# Designing a minibinder for a Fagales FBD domain-containing protein

Target sequence: MVPNIQSRQALTYAVEVAELLPHMPIFKNLEYLAFDESLVNLDSVALLKILQKSPCLKTMEFYGEINLSLDCERNDRILDPVPPCFLSQLNCIKVCNYEGDEKELSAVKILLKNAVALDKMVITCSHHFVEDLENLKKVHEQLLKLRRGSKHCELVFDLYLS

Starting binder: PSPRRTYILVINVISSSGYQLIIEVEAEVDEAEFRRLMREGRAAAESGDPAESLRAIDKLLRFFAEAGARVKRVEFRRL

The predicted pose of the binder on its target:
């Protein structure tokens, strides 16, 4: 295999993310989408638009502090309608640095319910659980009880760095 | 023909929170046109005009789409 030649190009613009999204094309071959921390706090419309532009998405990764309930003005309509990738090709969701708070639990509930083709969800709990294994066990039990839209979805708990 | 190139496009969005959109594409493109579009993008960014910025971004993304670019990875990161 000949290695790809890489070219990193950076441009800085004074625009809002919501103004950028309509200019993004459909990413027919996008297999991997990642969100740093509170960027998942984009309003539900923005997140849905990104997912609709990613019909072949296989993996989503959240680097931490996942919150899909966003703010008080956006409530129970998150991921409505369900993005096409959730119905067909999205087979892995990774949640890193899981802290176990209510917003994160709510977000995981929403993802597990709606990702009906999901093979696995990998949850990496934050490092502070090393010092409180009883609490870690309770968090794992909470997550194992969640309803899964996918019949074959496996919950995988990971403490290792990837 | 030469190997496909990987372009890592970093779009820094300066707003209330500041975000970085990172798009990894594999494509064989007209390099002269790519360089022209990057120059236009830099000029638009320096103008400070959001409308010019959006037009430049739109041109760049359409250029890759028309070249049949394979978008492998997209990341949203906090600045």
């Amino acid at each position: 295999m000949v290695p790809n030649i890489q070219s990193r190009q950076a441009l800085t613009y004074a625009v809002e993310v919501a103004e950028l999204l309509p200019h993004m094309p459909i990413f027919k071959n996008l297999e991997y989408l990642a969100f740093d921390e509170s960027l998942v706090n984009l309003d539900s419309v923005a997140l849905l638009k990104i997912l609709q532009k990613s019909p072949c998405l296989k993996t989503m990764e959240f680097y931490g502090e996942i919150n899909l309930s966003l703010d008080c003005e956006r409530n129970d309509r998150i991921l409505d309608p369900v993005p096409p990738c959730f119905l067909s090709q999205l087979n892995c969701i990774k949640v890193c640095n899981y802290e176990g708070d209510e917003k994160e639990l709510s977000a995981v509930k929403i993802l597990l319910k709606n990702a009906v083709a999901l093979d696995k969800m990998v949850i990496t709990c934050s490092h502070h659980f090393v010092e409180d294994l009883e609490n870690l066990k309770k968090v794992h039990e909470q997550l194992l009880k969640l309803r899964r839209g996918s019949k074959h979805c496996e919950l995988v708990f990971d403490l290792y760095l990837s | 023909p030469s190997p496909r190139r990987t372009y890592i496009l970093v779009i820094n969005v300066i707003s209330s929170s500041g975000y970085q959109l990172i798009i990894e594409v594999e494509a064989e493109v007209d390099e002269a046109e790519f360089r022209r579009l990057m120059r236009e993008g830099r000029a638009a960014a320096e103008s400070g005009d959001p409308a010019e910025s959006l037009r430049a971004i739109d041109k760049l993304l359409r250029f890759f789409a028309e070249a049949g670019a394979r978008v492998k990875r997209v990341e949203f990161r906090r600045l």

Nothing here is measured in a lab: every structure and every outcome is a computer prediction.

## Trial 1

Q: What does V13->R + R73->M do to the starting binder?

A: The pair is predicted to destabilize the complex. Binder V13, in strand 1, originally rests against target V15, E16 and V17, while R73, in strand 3, lies on target Y32. The variant cannot be placed with confidence, so its contacts are unknown. A long, charged arginine may fit poorly beside the target's valines, but either edit could be responsible. The starting design remains the running best.

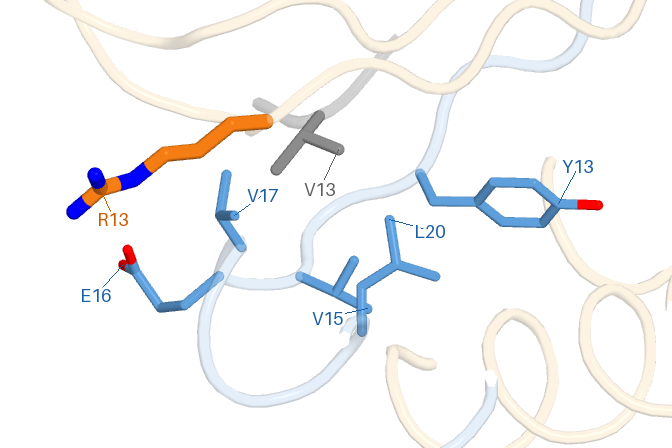
V13->R laid onto the earlier pose near target V15, E16 and V17, with the old side chain gray, the new one orange and target residues blue. Each close-up shows one of several predicted models, with close polar atoms joined by dashes; the text follows the consensus of the predictions, so the two can differ.

## Trial 2

Q: How does the binder fare with R42->E + S53->V + V74->H?

A: By the model, it is less likely to bind. Before the edits, binder R42 in helix 1 hydrogen-bonds to target Q9, and S53 in helix 2 touches target Y13. Binder V74 pairs its backbone with the target's strand and sets its side chain against target L30 and L33. No reliable pose emerges afterward. Polar histidine may be unsuited to those leucines, though its effect is not isolated. The edits are dropped.

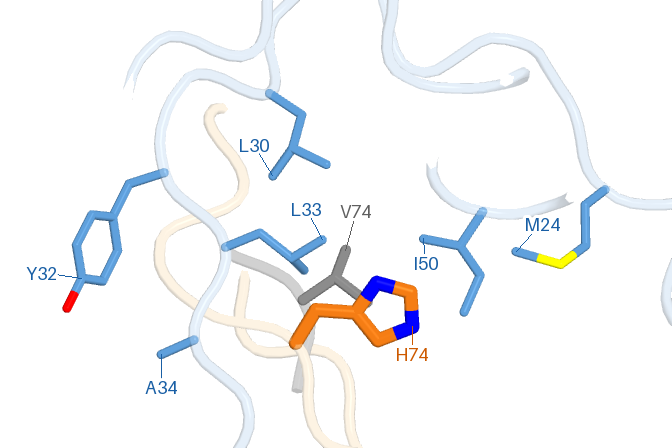
V74->H among target L30, Y32, L33 and A34.

## Trial 3

Q: What follows from R73->P + F76->V, both in strand 3?

A: The modelled interface deteriorates. Binder R73 starts on target Y32, and F76 covers the hydrophobic target residues L33, F35, L39 and I50. The variant's placement is uncertain. Proline lacks a backbone NH and could distort the pairing strand, while valine would cover less surface than phenylalanine. Neither edit is kept.

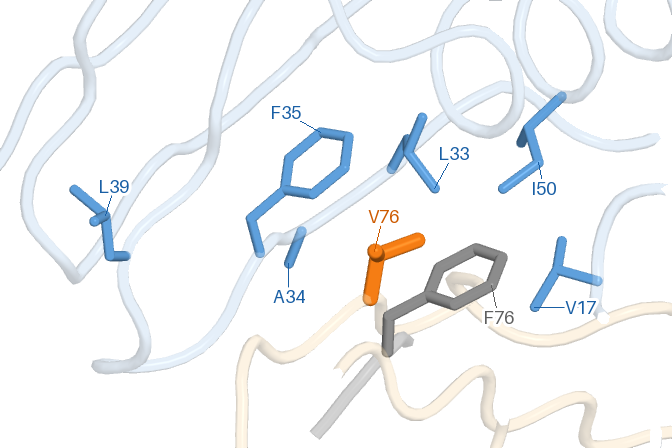
F76->V near target L33, F35, L39 and I50.

## Trial 4

Q: What is the effect of Y19->E, in strand 2?

A: This edit is predicted to stabilize the complex. Binder Y19 lies against target V17 and L39, whereas the glutamate only grazes V17, and the pose shifts. Binder L21 now meets target V17, E24 forms a salt bridge with target R8, and the G41 backbone hydrogen-bonds to target Y13. Binder T6 loses its backbone pairing.

Since the glutamate itself touches so little, the benefit probably comes from removing a bulky ring and letting the binder settle differently. Y19->E enters the running best.

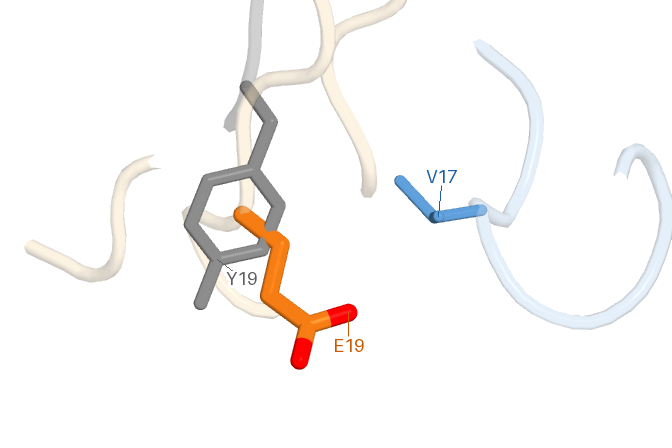
Y19->E beside target V17, with the earlier binder laid onto the variant's pose.

## Trial 5

Q: How does V10->A + E19->F compare with the running best?

A: It is expected to be a weaker binder. Alanine at binder position 10 keeps the backbone pairing with target Q9 and L11 but no longer reaches target R8. Binder F19 presses on target V17, T6 pairs with the target again, and S16 loses its hydrogen bonds to target E16. Restoring a ring at 19 seems to undo part of the earlier shift, although the smaller residue at 10 may also contribute. Both edits are discarded.

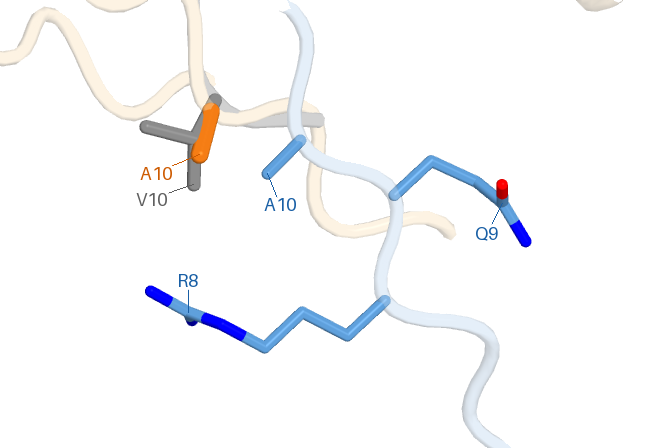
V10->A beside target R8, Q9 and A10.

## Trial 6

Q: What happens with S53->Y + L54->K, in helix 2?

A: The variant is much less likely to bind, by the model. In the running best, binder S53 sits against target Y13, and L54 against target V15, E19 and L20. The edited binder has no dependable pose. Tyrosine may crowd a spot sized for serine, and lysine brings charge to a partly hydrophobic patch. Their effects cannot be separated, and neither is carried forward.

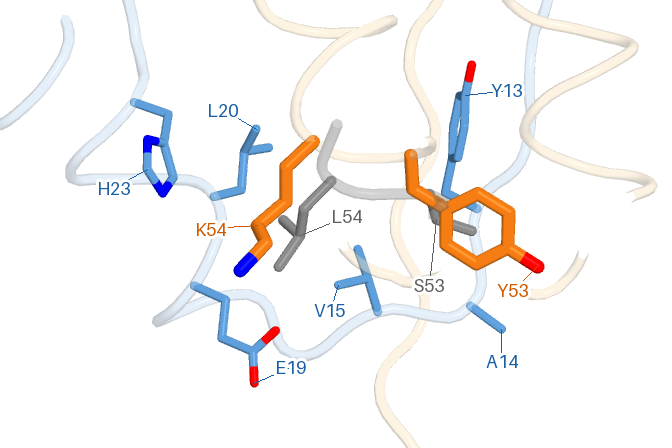
S53->Y + L54->K near target Y13, V15, E19 and L20.

## Trial 7

Q: What does F76->L do, in strand 3?

A: The modelled interface is about as good as before. In the shifted pose, binder F76 touches target V17, S44 and A46. Leucine retains only V17, while binder L54 picks up target H23. A smaller but still substantial hydrophobic side chain appears adequate here. The running best keeps F76.

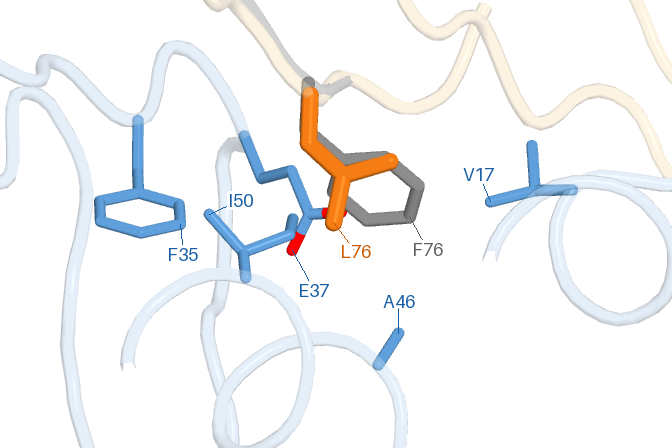
F76->L near target V17, F35 and A46, with the earlier binder laid onto the variant's pose.

## Trial 8

Q: How does the model respond to I8->W + S15->K + V71->L?

A: It predicts little change in stability. In strand 1, binder W8 keeps isoleucine's backbone pairing and its contact with target R8. Binder K15 extends serine's reach from target E16 to A14 and V15, but neighboring S16 loses its hydrogen bonds to E16. In strand 3, L71 stays on target L30 and L33 and lets go of F27. Gains and losses may cancel, and the edits are set aside.

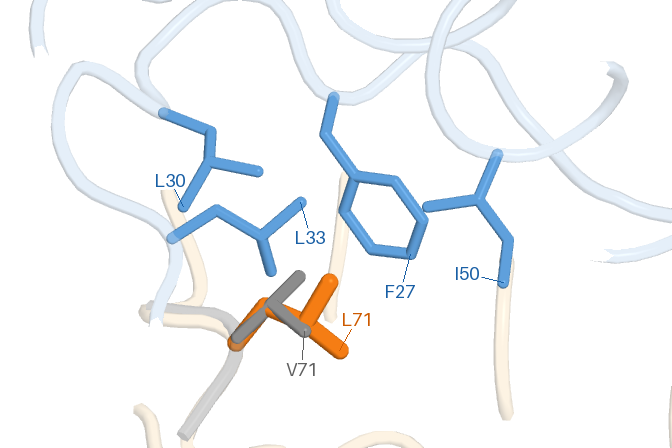
V71->L near target F27, L30 and L33.

## Trial 9

Q: What comes of A56->S + D58->L + V71->R?

A: The combination is expected to help greatly. In helix 2, binder A56 hardly reaches target Y13, but serine touches it and adds a hydrogen bond. Binder D58 only brushes target H23, whereas leucine settles against both H23 and L20. At binder position 71, valine's contacts with target F27, L30 and L33 give way to arginine lying on Y32. Binder I14 also gains backbone pairing with target V15.

A small hydrogen-bonding group plausibly suits the tyrosine, and leucine should bury more comfortably than aspartate. No edit can take sole credit, and all three join the running best.

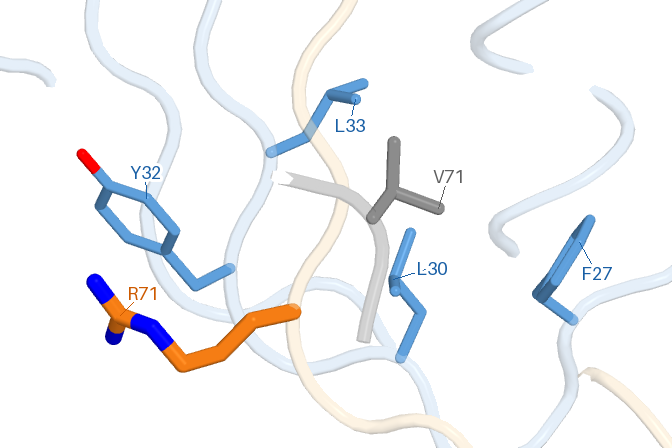
V71->R near target F27, L30, Y32 and L33.

## Trial 10

Q: What is the result of E24->Q, in strand 2?

A: The binder is about as likely to bind as before, by the model. Its salt bridge from E24 to target R8 becomes a hydrogen bond from glutamine. A neutral polar partner therefore seems sufficient for this arginine. The running best retains E24.

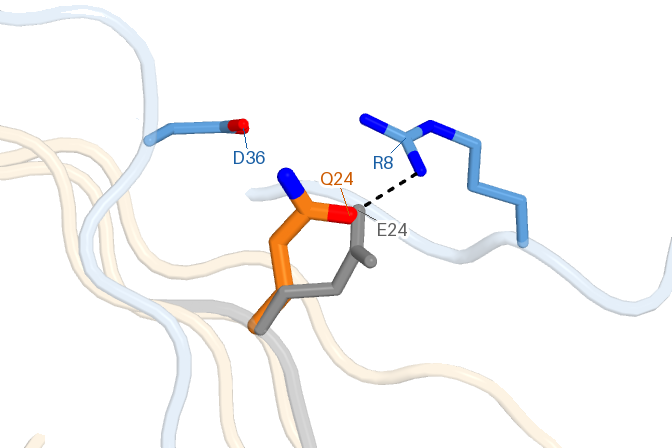
E24->Q near target R8 and D36.

## Trial 11

Q: Where does E19->S + R73->Y + R78->K leave the design?

A: The edits are expected neither to help nor to hurt. Binder position 19 goes from grazing target V17 to having no consistent contact, which supports the idea that glutamate's charge is unnecessary. Binder R73 touches target A34, and tyrosine adds Y63 and a hydrogen bond to D36, without a net benefit. Neither residue at binder position 78 steadily meets the target. None of the edits is adopted.

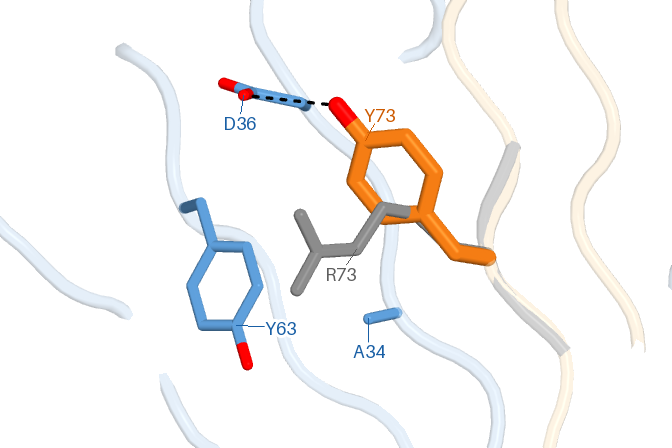
R73->Y near target A34, D36 and Y63.

## Trial 12

Q: What does A69->F + K72->M do?

A: The modelled interface improves. Binder A69, in the loop before strand 3, touches target F27 and pairs with the L30 backbone. Phenylalanine gives up that pairing but lies against both side chains. Binder K72 now pairs with target Y32 and A34, as V74 did at the start, and rests on target L30 and L33. Methionine preserves these contacts and adds F27.

Covering this hydrophobic patch with nonpolar side chains, and taking a charge away from it, probably explains the gain. Both edits pass into the running best, their separate contributions unknown.

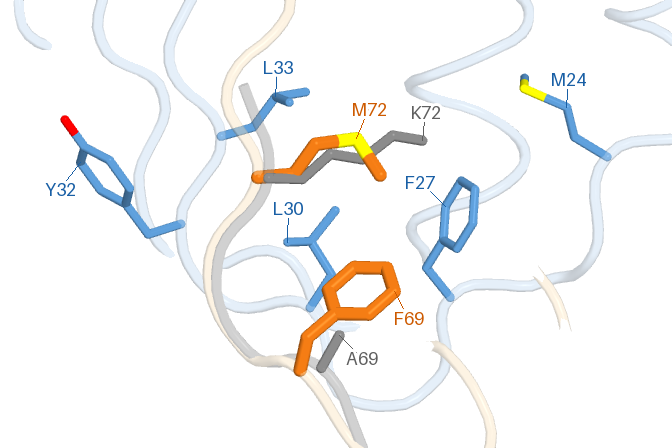
A69->F + K72->M near target F27, L30 and L33.

## Trial 13

Q: How does the design fare with I57->P + L61->T + R73->Y?

A: Predicted stability stays roughly level. In helix 2, binder P57 keeps isoleucine's contacts with target Y13 and L20 but loses V15. Binder T61 touches target M24 as well as leucine's partner P25. Binder Y73 trades a salt bridge with target D36 for contact with Y32 and A34. Proline usually disrupts helices, and the contacts do not explain its tolerance here. The running best is unchanged.

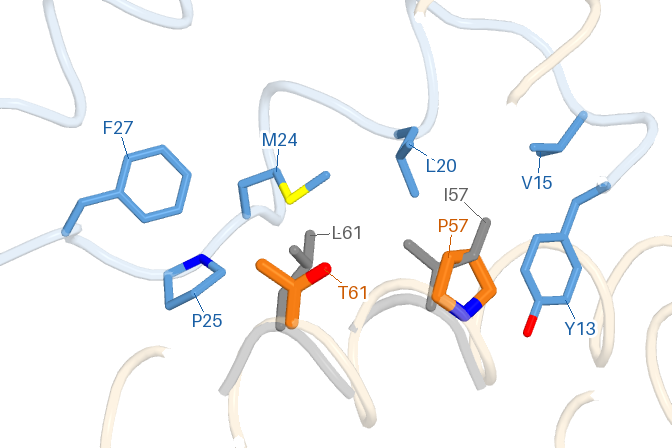
I57->P + L61->T near target Y13, V15, L20, M24 and P25.

## Trial 14

Q: What follows from R42->E + R73->Q?

A: The variant is expected to be neither a stronger nor a weaker binder. Glutamate at binder position 42 leans on target L11 just as arginine does. Binder Q73 loses the salt bridge to target D36 and only skims the surface. Neither positive charge appears essential in this pose. The edits are not retained.

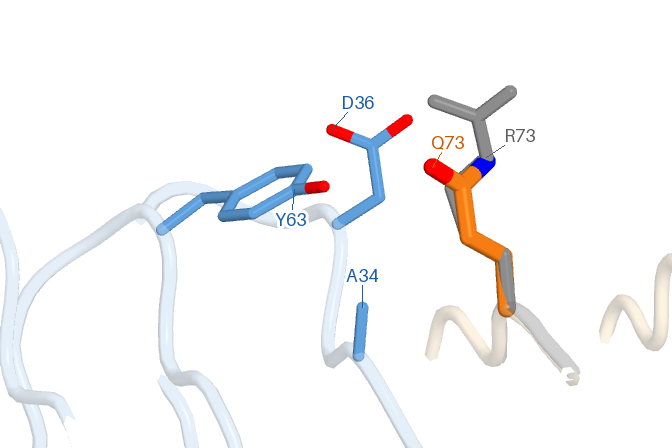
R73->Q near target A34, D36 and Y63.

## Trial 15

Q: What is the effect of R73->Y + E75->N, in strand 3?

A: The modelled interface holds about steady. Binder Y73 again exchanges the salt bridge with target D36 for contact with Y32 and A34. Binder E75 sits near the like-charged target D36 and E37, whereas asparagine hydrogen-bonds to the D36 backbone and still touches E37. Binder F76 moves from target F35 and L47 toward V17 and S44. Any relief from repulsion may be offset by the lost contacts, and the running best stands.

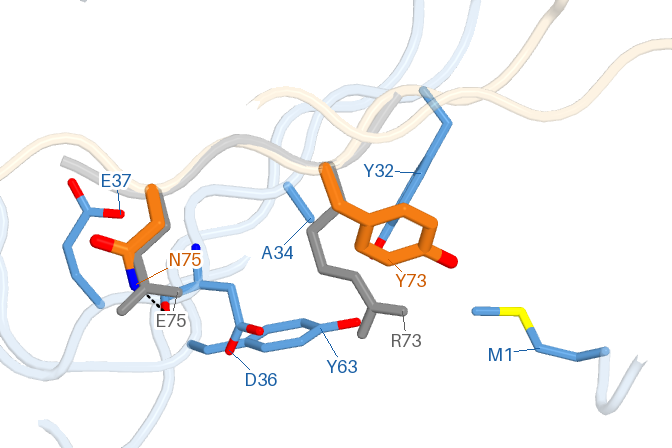
R73->Y + E75->N near target Y32, A34, D36 and E37.

## What this target wants from a binder

The overall best design comes from trial 12 and carries Y19->E + A56->S + D58->L + A69->F + V71->R + K72->M. It has a confidently modelled interface and is expected to be a much stronger binder than the start.

Final binder: PSPRRTYILVINVISSSGEQLIIEVEAEVDEAEFRRLMREGRAAAESGDPAESLRSILKLLRFFAEAGFRRMRVEFRRL

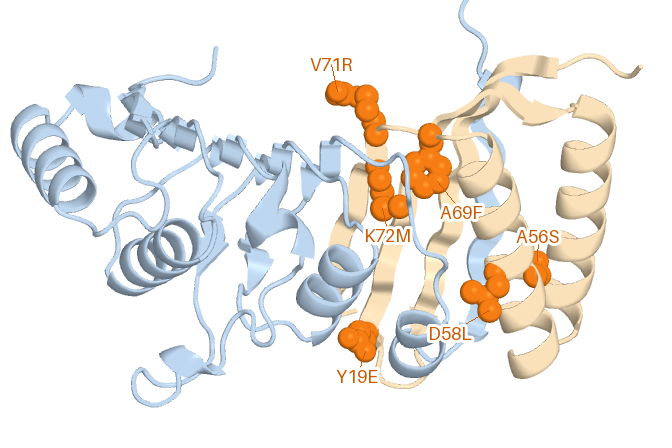
The whole final complex, with the target pale blue, the binder pale orange and side chains that differ from the start as orange spheres.

The predictions favor backbone pairing along two target strands. Binder I8, V10, N12 and I14 run along target S7 to V15, while binder R70, M72 and V74 follow target E31 to D36.

They also favor hydrophobic side chains over the target's nonpolar patches. Binder F69 and M72 cover target F27 and L30, and binder V74 and F76 cover target F35 and I50. Binder L54, I57 and L58 gather around target L20. Beside target Y13, the preferred design has small serines at binder positions 53 and 56, the latter forming a hydrogen bond.

Individual salt bridges seem to matter less: binder position 24 accepts glutamine, and 73 accepts glutamine or tyrosine. The clearest thing to avoid is a bulky aromatic at binder position 19. Positive charge at 13 or 54, larger residues at 53, alanine at 10, histidine at 74, proline at 73 and valine at 76 also deserve caution, though each appears only in combinations predicted to hurt and none is tested alone.